# Designing a minibinder against a DUF1617 family protein

The target is a DUF1617 family protein from an unclassified Exiguobacterium.

Target sequence: MKELTFKKVELEALNKLLLSFKLKGKPSRLRMRIVRLVQETMDEFKKDHHRLIDEYALKDDKGDFVLIKKEYNGEMQEFHDFDDEQGFKKEYATLNSELFIIDTEKYKEELFVILTAIDENEEVLSGQEAIIHDLVYEKISDALA

Starting binder: DDAEPIFDFFLSKRFQRIWDELWELQDKILDALFDAERADRDDEEFDELLEYYAELQAVMDQFNSLRVTAAEEPEQ

Modelled complex:
């Protein structure tokens, strides 16, 4: 049995795909069970994102974030000041690469509904939509084999 | 200033606020979809919420592209 995983950076695209299908009744309910799992993980990611900024962003003696002004797109804007910017960038890439794992035995019926919806989709897809469509199809198909 | 422009843009205080507001709206639309599905509501209402989700995602795609770029390893 193959584990079904997605990187956290892929989850927005996954839910966009899942919610693009015109499903009704039981197929829709089953699809929404996966959407809920994805949403719960994305909520956790938001907390981890803010925790990472709080860990690396410099603070003054009062505990407030130190802000520096830089020009961006013709405007002066305020940015966090980092003592170890490269360390933050590395941890942020790691956070986005962390895996979301779906138990394929537990969610076999839900995944079969999604696989069928992908296979029956007749809409013309853009280049990026087609890439995510094919990626998700292959991952679910392999996990269910 | 040696910081990468895309990474700085994503972490600016102004765009962090915008990002948080978009995520909050996304969560509200998803909660409404779950409530509509659980209540076995009219398919027309559910489809309208799906359209709102798609419209929000079109806006968020620009921010997600910045997040994906910011997540790429600059030290590789």
């Amino acid at each position: 049995m193959k584990e079904l995983t997605f990187k956290k950076v892929e989850l927005e695209a996954l839910n966009k795909l899942l919610l693009s299908f015109k499903l009704k009744g039981k197929p829709s309910r089953l699809r929404m069970r996966i959407v809920r799992l994805v949403q719960e993980t994305m909520d956790e990611f938001k907390k981890d994102h803010h925790r990472l900024i709080d860990e690396y962003a410099l603070k003054d003696d009062k505990g407030d974030f130190v802000l520096i002004k830089k020009e961006y797109n013709g405007e002066m804007q305020e940015f966090h000041d980092f003592d170890d910017e490269q360390g933050f960038k590395k941890e942020y890439a790691t956070l986005n690469s962390e895996l979301f794992i779906i138990d394929t035995e537990k969610y076999k019926e839900e995944l079969f509904v999604i696989l069928t919806a992908i296979d029956e989709n007749e809409e013309v897809l853009s280049g990026q939509e087609a890439i995510i469509h094919d990626l998700v199809y292959e991952k679910i198909s392999d996990a269910l084999a | 200033d040696d910081a990468e422009p895309i990474f700085d843009f994503f972490l600016s205080k102004r765009f962090q606020r915008i990002w948080d507001e978009l995520w909050e709206l996304q969560d509200k639309i998803l909660d409404a979809l779950f409530d509509a599905e659980r209540a076995d509501r009219d398919d027309e209402e559910f489809d309208e919420l799906l359209e709102y989700y798609a419209e929000l995602q079109a806006v968020m795609d620009q921010f997600n592209s910045l997040r994906v770029t910011a997540a790429e390893e600059p030290e590789q």

All structures and binding outcomes here are computed predictions, not measurements.

## Trial 1: F10N and L33E

In the starting binder, our first baseline, loop residue F10 rests against target Y92, and L33 in helix 1 meets target L19. Both mutations put polar groups in place of hydrophobic ones.

The variant ranks far lower and cannot be placed reliably on the target. Losing nonpolar contact is a plausible cause, though either mutation could be responsible.

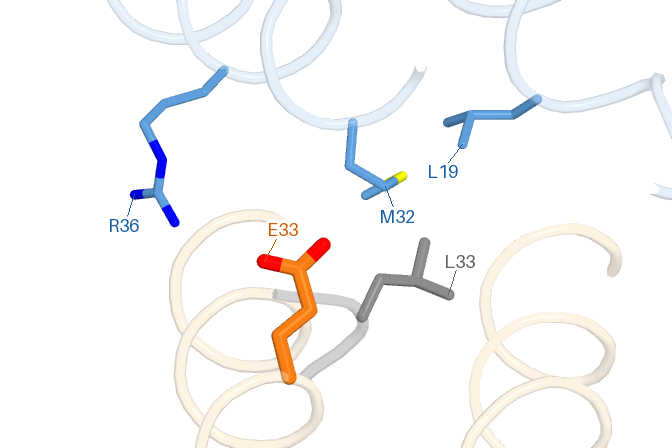
L33E laid onto the baseline pose near target L19, M32 and R36, with the old side chain gray, the new one orange and target residues blue. Here and below, any dashes link polar atoms that lie close in one sampled model; some don't hold up in repeat predictions, and the text doesn't count them.

## Trial 2: P5A, D61E and L66E

Binder P5 grazes target Y72, D61 in helix 2 forms a salt bridge with target K16, and loop residue L66 has no steady partner.

Together the mutations are predicted to impair binding severely. Contacts at positions 5 and 66 stay as they were, but E61 only brushes target K16. Glutamate keeps the charge, yet its extra methylene may spoil the geometry of the bridge. Binder W23 also loses target E12 and F45.

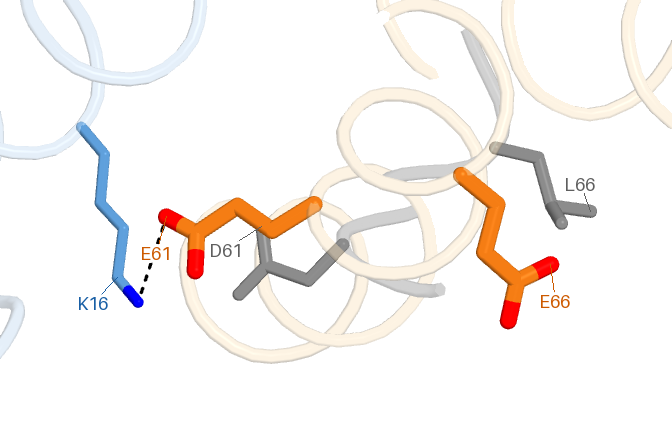
D61E and L66E, shown with target K16.

## Trial 3: D8N and R67F

Both sites lie in binder loops. D8 pairs with target K70 while sitting near the like charge of target E85. R67 lies against target V9 and Y92 and hydrogen-bonds to N96.

This pair ranks far below the baseline, with no dependable model of the complex. Asparagine cannot make the salt bridge, and a phenyl ring cannot replace arginine's hydrogen bonding, so either loss may contribute.

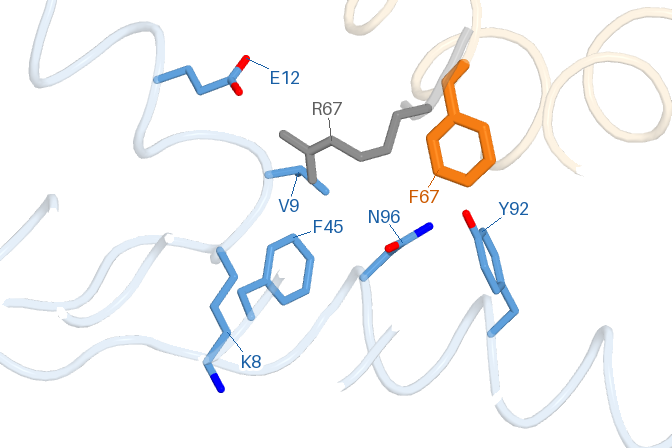
R67F among target K8, V9, E12, F45, Y92 and N96.

## Trial 4: Q26R and E37V

On binder helix 1, Q26 hydrogen-bonds to target E12, and E37 leans against target R29 and M32.

The mutations are predicted to stabilize the complex, and both enter the baseline. R26 now lies along target E12 and forms a salt bridge with it, while V37 keeps both neighbors. The charge pair and a nonpolar group beside methionine are each plausible benefits, which this trial cannot separate.

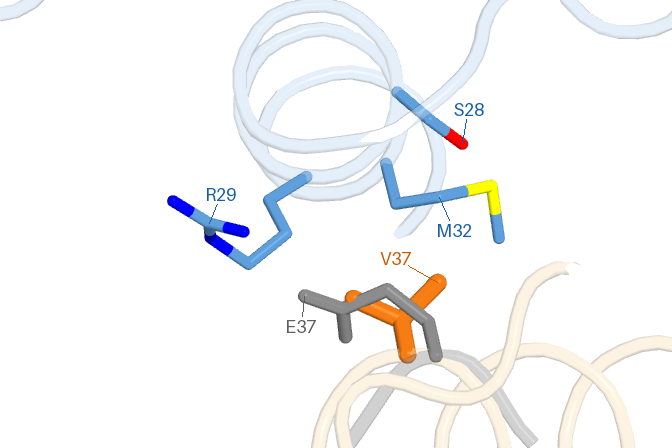
E37V beside target S28, R29 and M32.

## Trial 5: R14H, F15M and Y53D

Near the start of binder helix 1, R14 forms a salt bridge with target E75, and F15 touches target Y72. In helix 2, Y53 covers target L19.

The variant ranks much lower, and its placement is too uncertain to read contacts. Mostly neutral histidine probably weakens the charge pair, and aspartate is a poor neighbor for leucine, but the loss of the F15 ring may also matter.

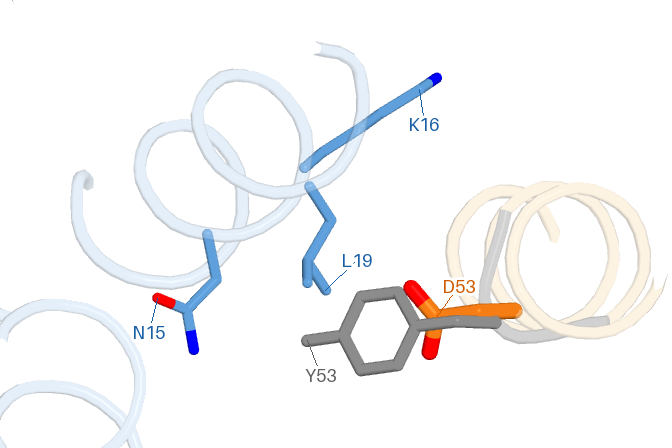
Y53D near target N15, K16 and L19.

## Trial 6: K13A, Q57R and E75K

Binder K13 contacts target L67 and H80 and makes a backbone-to-backbone hydrogen bond with E78. Binder Q57, in helix 2, hydrogen-bonds to target E12 and touches K16. The binder's own E75, in its tail, has no lasting contact.

Predicted binding is sharply diminished, and no trustworthy pose emerges. Alanine may be too short to reach target L67 and H80, although the two new positive charges could share the blame.

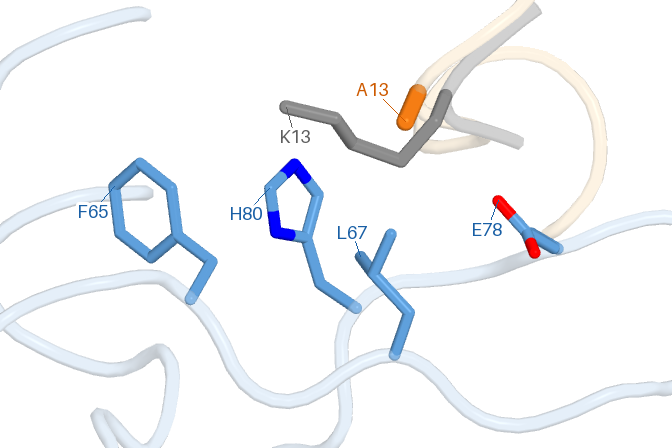
K13A with target F65, L67, E78 and H80.

## Trial 7: K13V and R14E

Valine replaces binder K13 beside target L67 and H80, while R14, the partner of target E75, has its charge reversed.

The ranking is essentially unchanged, so the baseline stays. V13 retains lysine's contacts, including the backbone bond, suggesting that this site needs no positive charge. E14 loses the salt bridge and only skims target Q77. Either that bridge contributes little or valine offsets its loss.

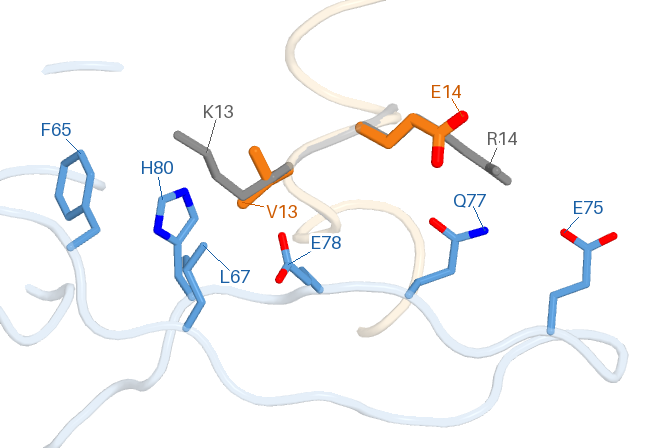
K13V and R14E with target F65, L67, E75, Q77, E78 and H80.

## Trial 8: R38K, L50F and E75K

L50 in binder helix 2 sits against target L19. Binder R38 and E75 make no steady contact in this baseline.

The combination is predicted to destabilize the complex. F50 keeps target L19 and reaches R31 and M32, but binder F34 loses target M32 and V35. The larger ring may displace its neighbor, so a residue can gain contacts while the design as a whole suffers.

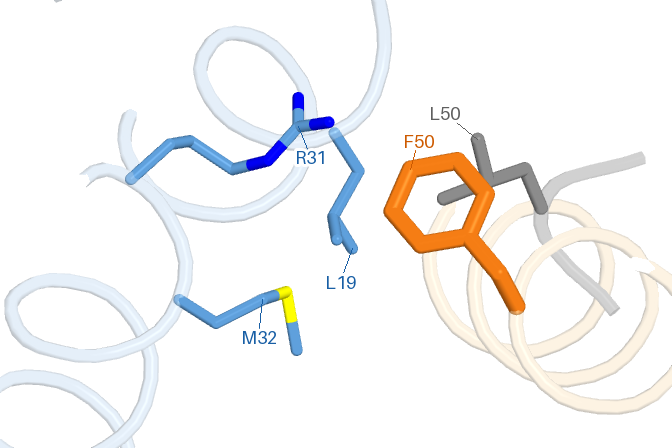
L50F next to target L19, R31 and M32.

## Trial 9: F9T, S12P and K13I

In the binder's leading loop, F9 touches target Y72, and S12 hydrogen-bonds to target Q77 and meets F79. Binder K13 begins helix 1 against target L67 and H80.

This variant ranks higher, and all three mutations are carried forward. The pose shifts: T9 hydrogen-bonds to target H49 and contacts I53 and F88, while P12 nestles against target Y72, Q77 and F79. I13 keeps the backbone bond and extends its packing to target E78 and F79. Proline may stiffen the entry to the helix while isoleucine fills the adjoining surface, but the credit belongs to the set.

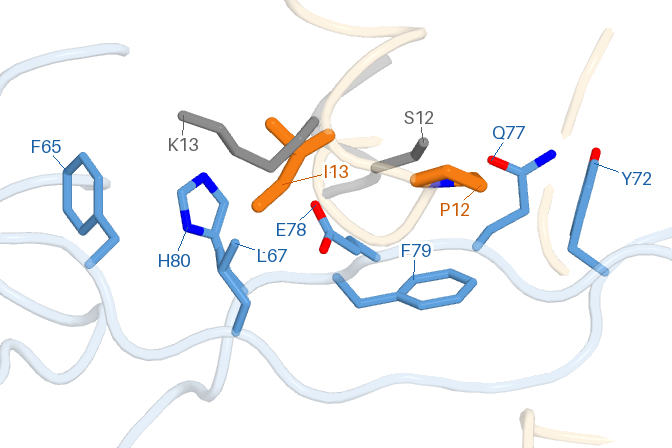
K13I and S12P with target F65, L67, Y72, Q77, E78, F79 and H80.

## Trial 10: D27K and Q57T

D27 in binder helix 1 hydrogen-bonds to target Q39 but lies close to the negative target D43. Binder Q57 rests against target K16.

The pair is predicted to diminish binding. K27 trades the hydrogen bond for a salt bridge with target D43, and T57 still touches target K16. Elsewhere, binder D2 and I6 lose their bonds to target K7 and N96, respectively. Such losses may outweigh the attractive new charge pair.

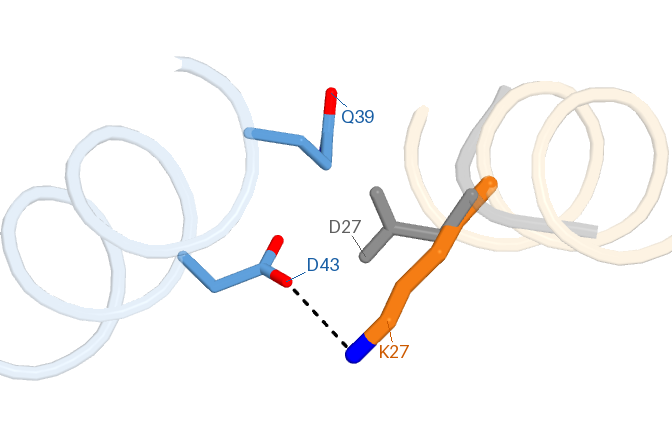
D27K with target Q39 and D43.

## Trial 11: F15Y and R26Q

Binder F15, which touches target Y72, gains a hydroxyl. Binder R26, bridged to target E12, reverts to glutamine.

The result ranks lower. Y15 keeps its neighbor and adds a hydrogen bond to target N73, but Q26 loses target E12 and only grazes M42. This fits a useful role for the arginine, though packing lost by binder P5 and I6 may contribute.

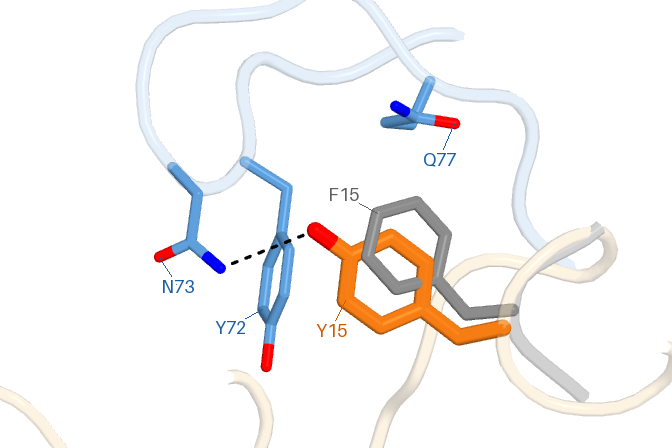
F15Y near target Y72, N73 and Q77.

## Trial 12: D27E and F34A

Binder D27 hydrogen-bonds to target Q39. Two turns along helix 1, F34 spreads across target M32, V35, R36 and Q39.

Predicted binding stays about level, and neither mutation is kept. A34 touches only target R36, while E27 retains the hydrogen bond and adds packing against target Q39. New salt bridges join binder D20 to target K46 and binder D31 to target R36. These gains may compensate for the ring, or it may matter less than its contacts suggest.

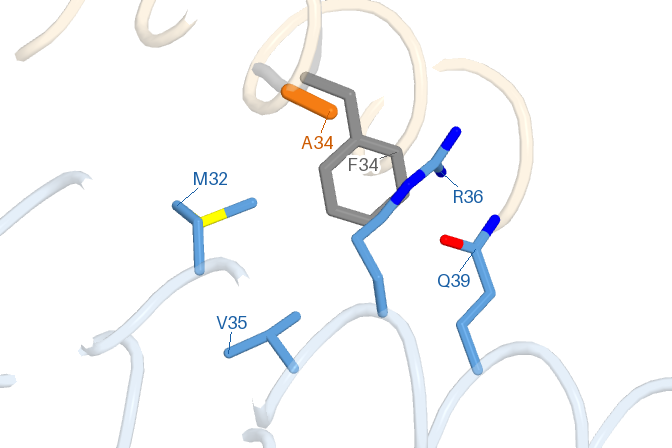
F34A facing target M32, V35, R36 and Q39.

## Trial 13: F34Y, Q57R and M60W

Three binder side chains grow: F34 on the patch around target V35, Q57 beside target K16, and M60, which just reaches target E12 from helix 2.

The set is predicted to destabilize the complex greatly. Y34 loses target V35 and Q39, R57 adds a hydrogen bond to the backbone of target E12, and W60 remains marginal. Far away, binder T9 loses target H49 and I53. Since F34A shed similar contacts without a net penalty, added bulk or charge disturbing the overall fit seems the likelier explanation.

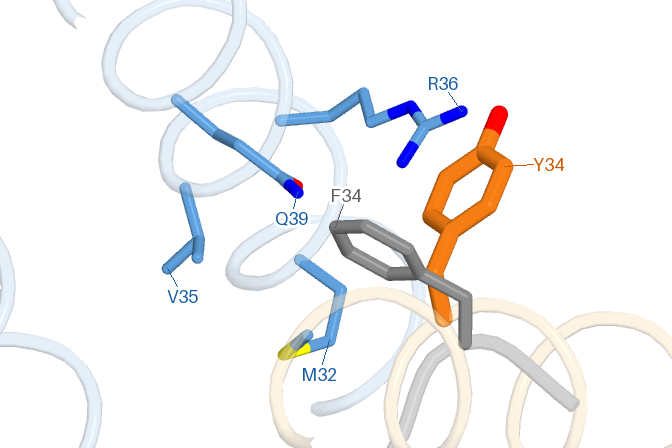
F34Y facing target M32, V35, R36 and Q39.

## Trial 14: P5Q, D27K and L33I

In the baseline, binder P5 lies on target Y92, D27 hydrogen-bonds to target Q39, and L33 touches target M32.

These mutations are predicted to impair binding. I33 keeps its partner and K27 again bridges to target D43, but Q5 has no steady contact. Neighboring binder I6 loses target F45 and N96, and binder F7 loses target H49, so a loosened leading loop is a reasonable explanation.

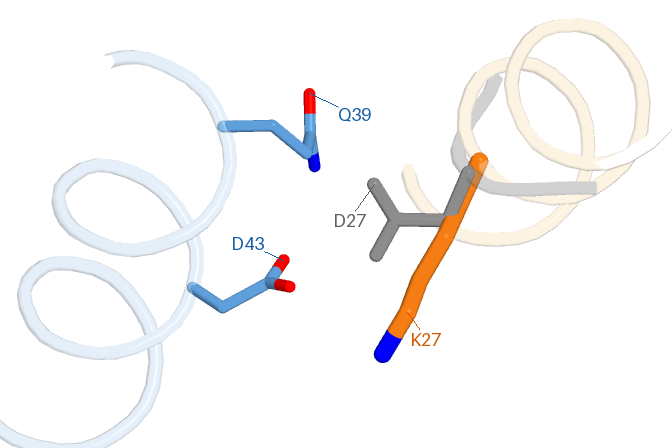
D27K alongside target Q39 and D43.

## Trial 15: I13L, R26E and Q57Y

Binder I13 contacts target L67 and the strand from E78 to H80. Binder R26 pairs with target E12, and Q57 touches target K16.

The variant ranks below the baseline. L13 keeps the backbone bond but gives up packing against target E78 and F79. E26 finds a salt bridge with target K46 yet sits near the like-charged E12, while Y57 spreads over target E12, A13 and K16. Repulsion and a poorer fit at position 13 may both contribute.

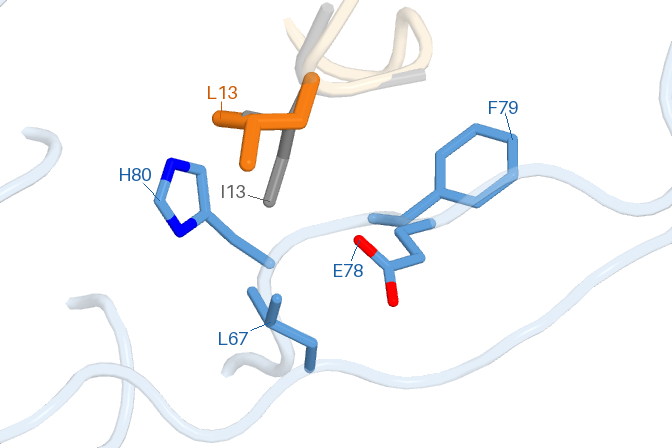
I13L with target L67, E78, F79 and H80.

## Trial 16: Y53N, Q57M and A70V

On binder helix 2, Y53 covers target L19 and Q57 meets target K16. A70 in the binder's tail has no regular partner.

Binding is predicted to diminish. N53 scarcely reaches target L19, M57 keeps target K16, and V70 picks up target Y72 and N73. The new tail contacts probably fail to make up for uncovering the leucine.

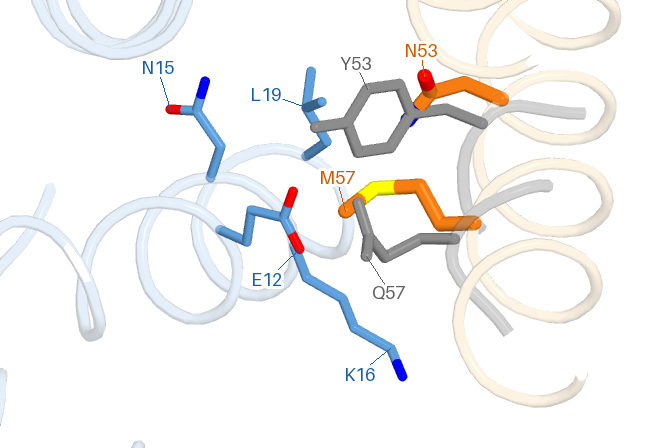
Q57M and Y53N near target E12, N15, K16 and L19.

## The final design

The best design comes from trial 9. It carries F9T, S12P, K13I, Q26R and E37V, ranks far higher than the start, and has a confidently predicted interface.

Final sequence: DDAEPIFDTFLPIRFQRIWDELWELRDKILDALFDAVRADRDDEEFDELLEYYAELQAVMDQFNSLRVTAAEEPEQ

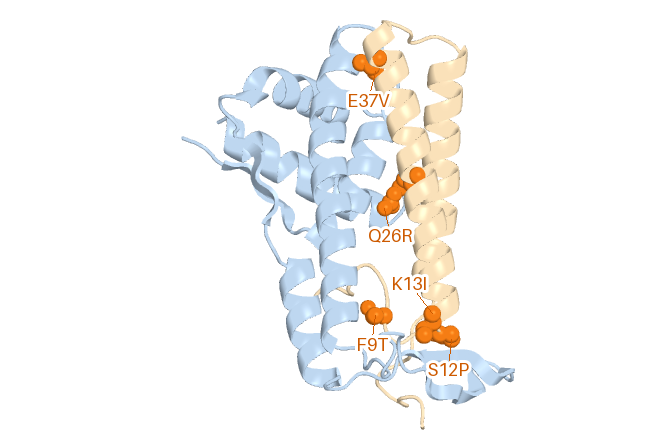
The whole final complex, with the target pale blue, the binder pale orange and side chains that differ from the start as orange spheres.

## What this target wants from a binder

The predictions favor a closely fitted leading loop, with nonpolar P5 and I6 against target Y92, V9 and F45, and a small hydrogen-bonding side chain at position 9 by target H49. Proline at 12 and isoleucine at 13 suit the target strand from Q77 to H80.

Along helix 1, they favor a positive side chain at 26 for target E12, an acidic hydrogen-bond acceptor at 27 for target Q39, and nonpolar residues at 33 and 37 around target M32. Binder W23, never mutated, lies against target M42 and K46. On helix 2, the favored pattern is leucine at 50 and tyrosine at 53 over target L19, with glutamine at 57 and aspartate at 61 beside target K16.

Because every trial combines mutations, single-site preferences remain inferences. With that caution, the predictions favor avoiding acidic or small polar groups beside target L19, extra bulk at binder positions 34 and 50, and removal of the arginine at 26. They also disfavor lysine at 27, even though it forms a salt bridge.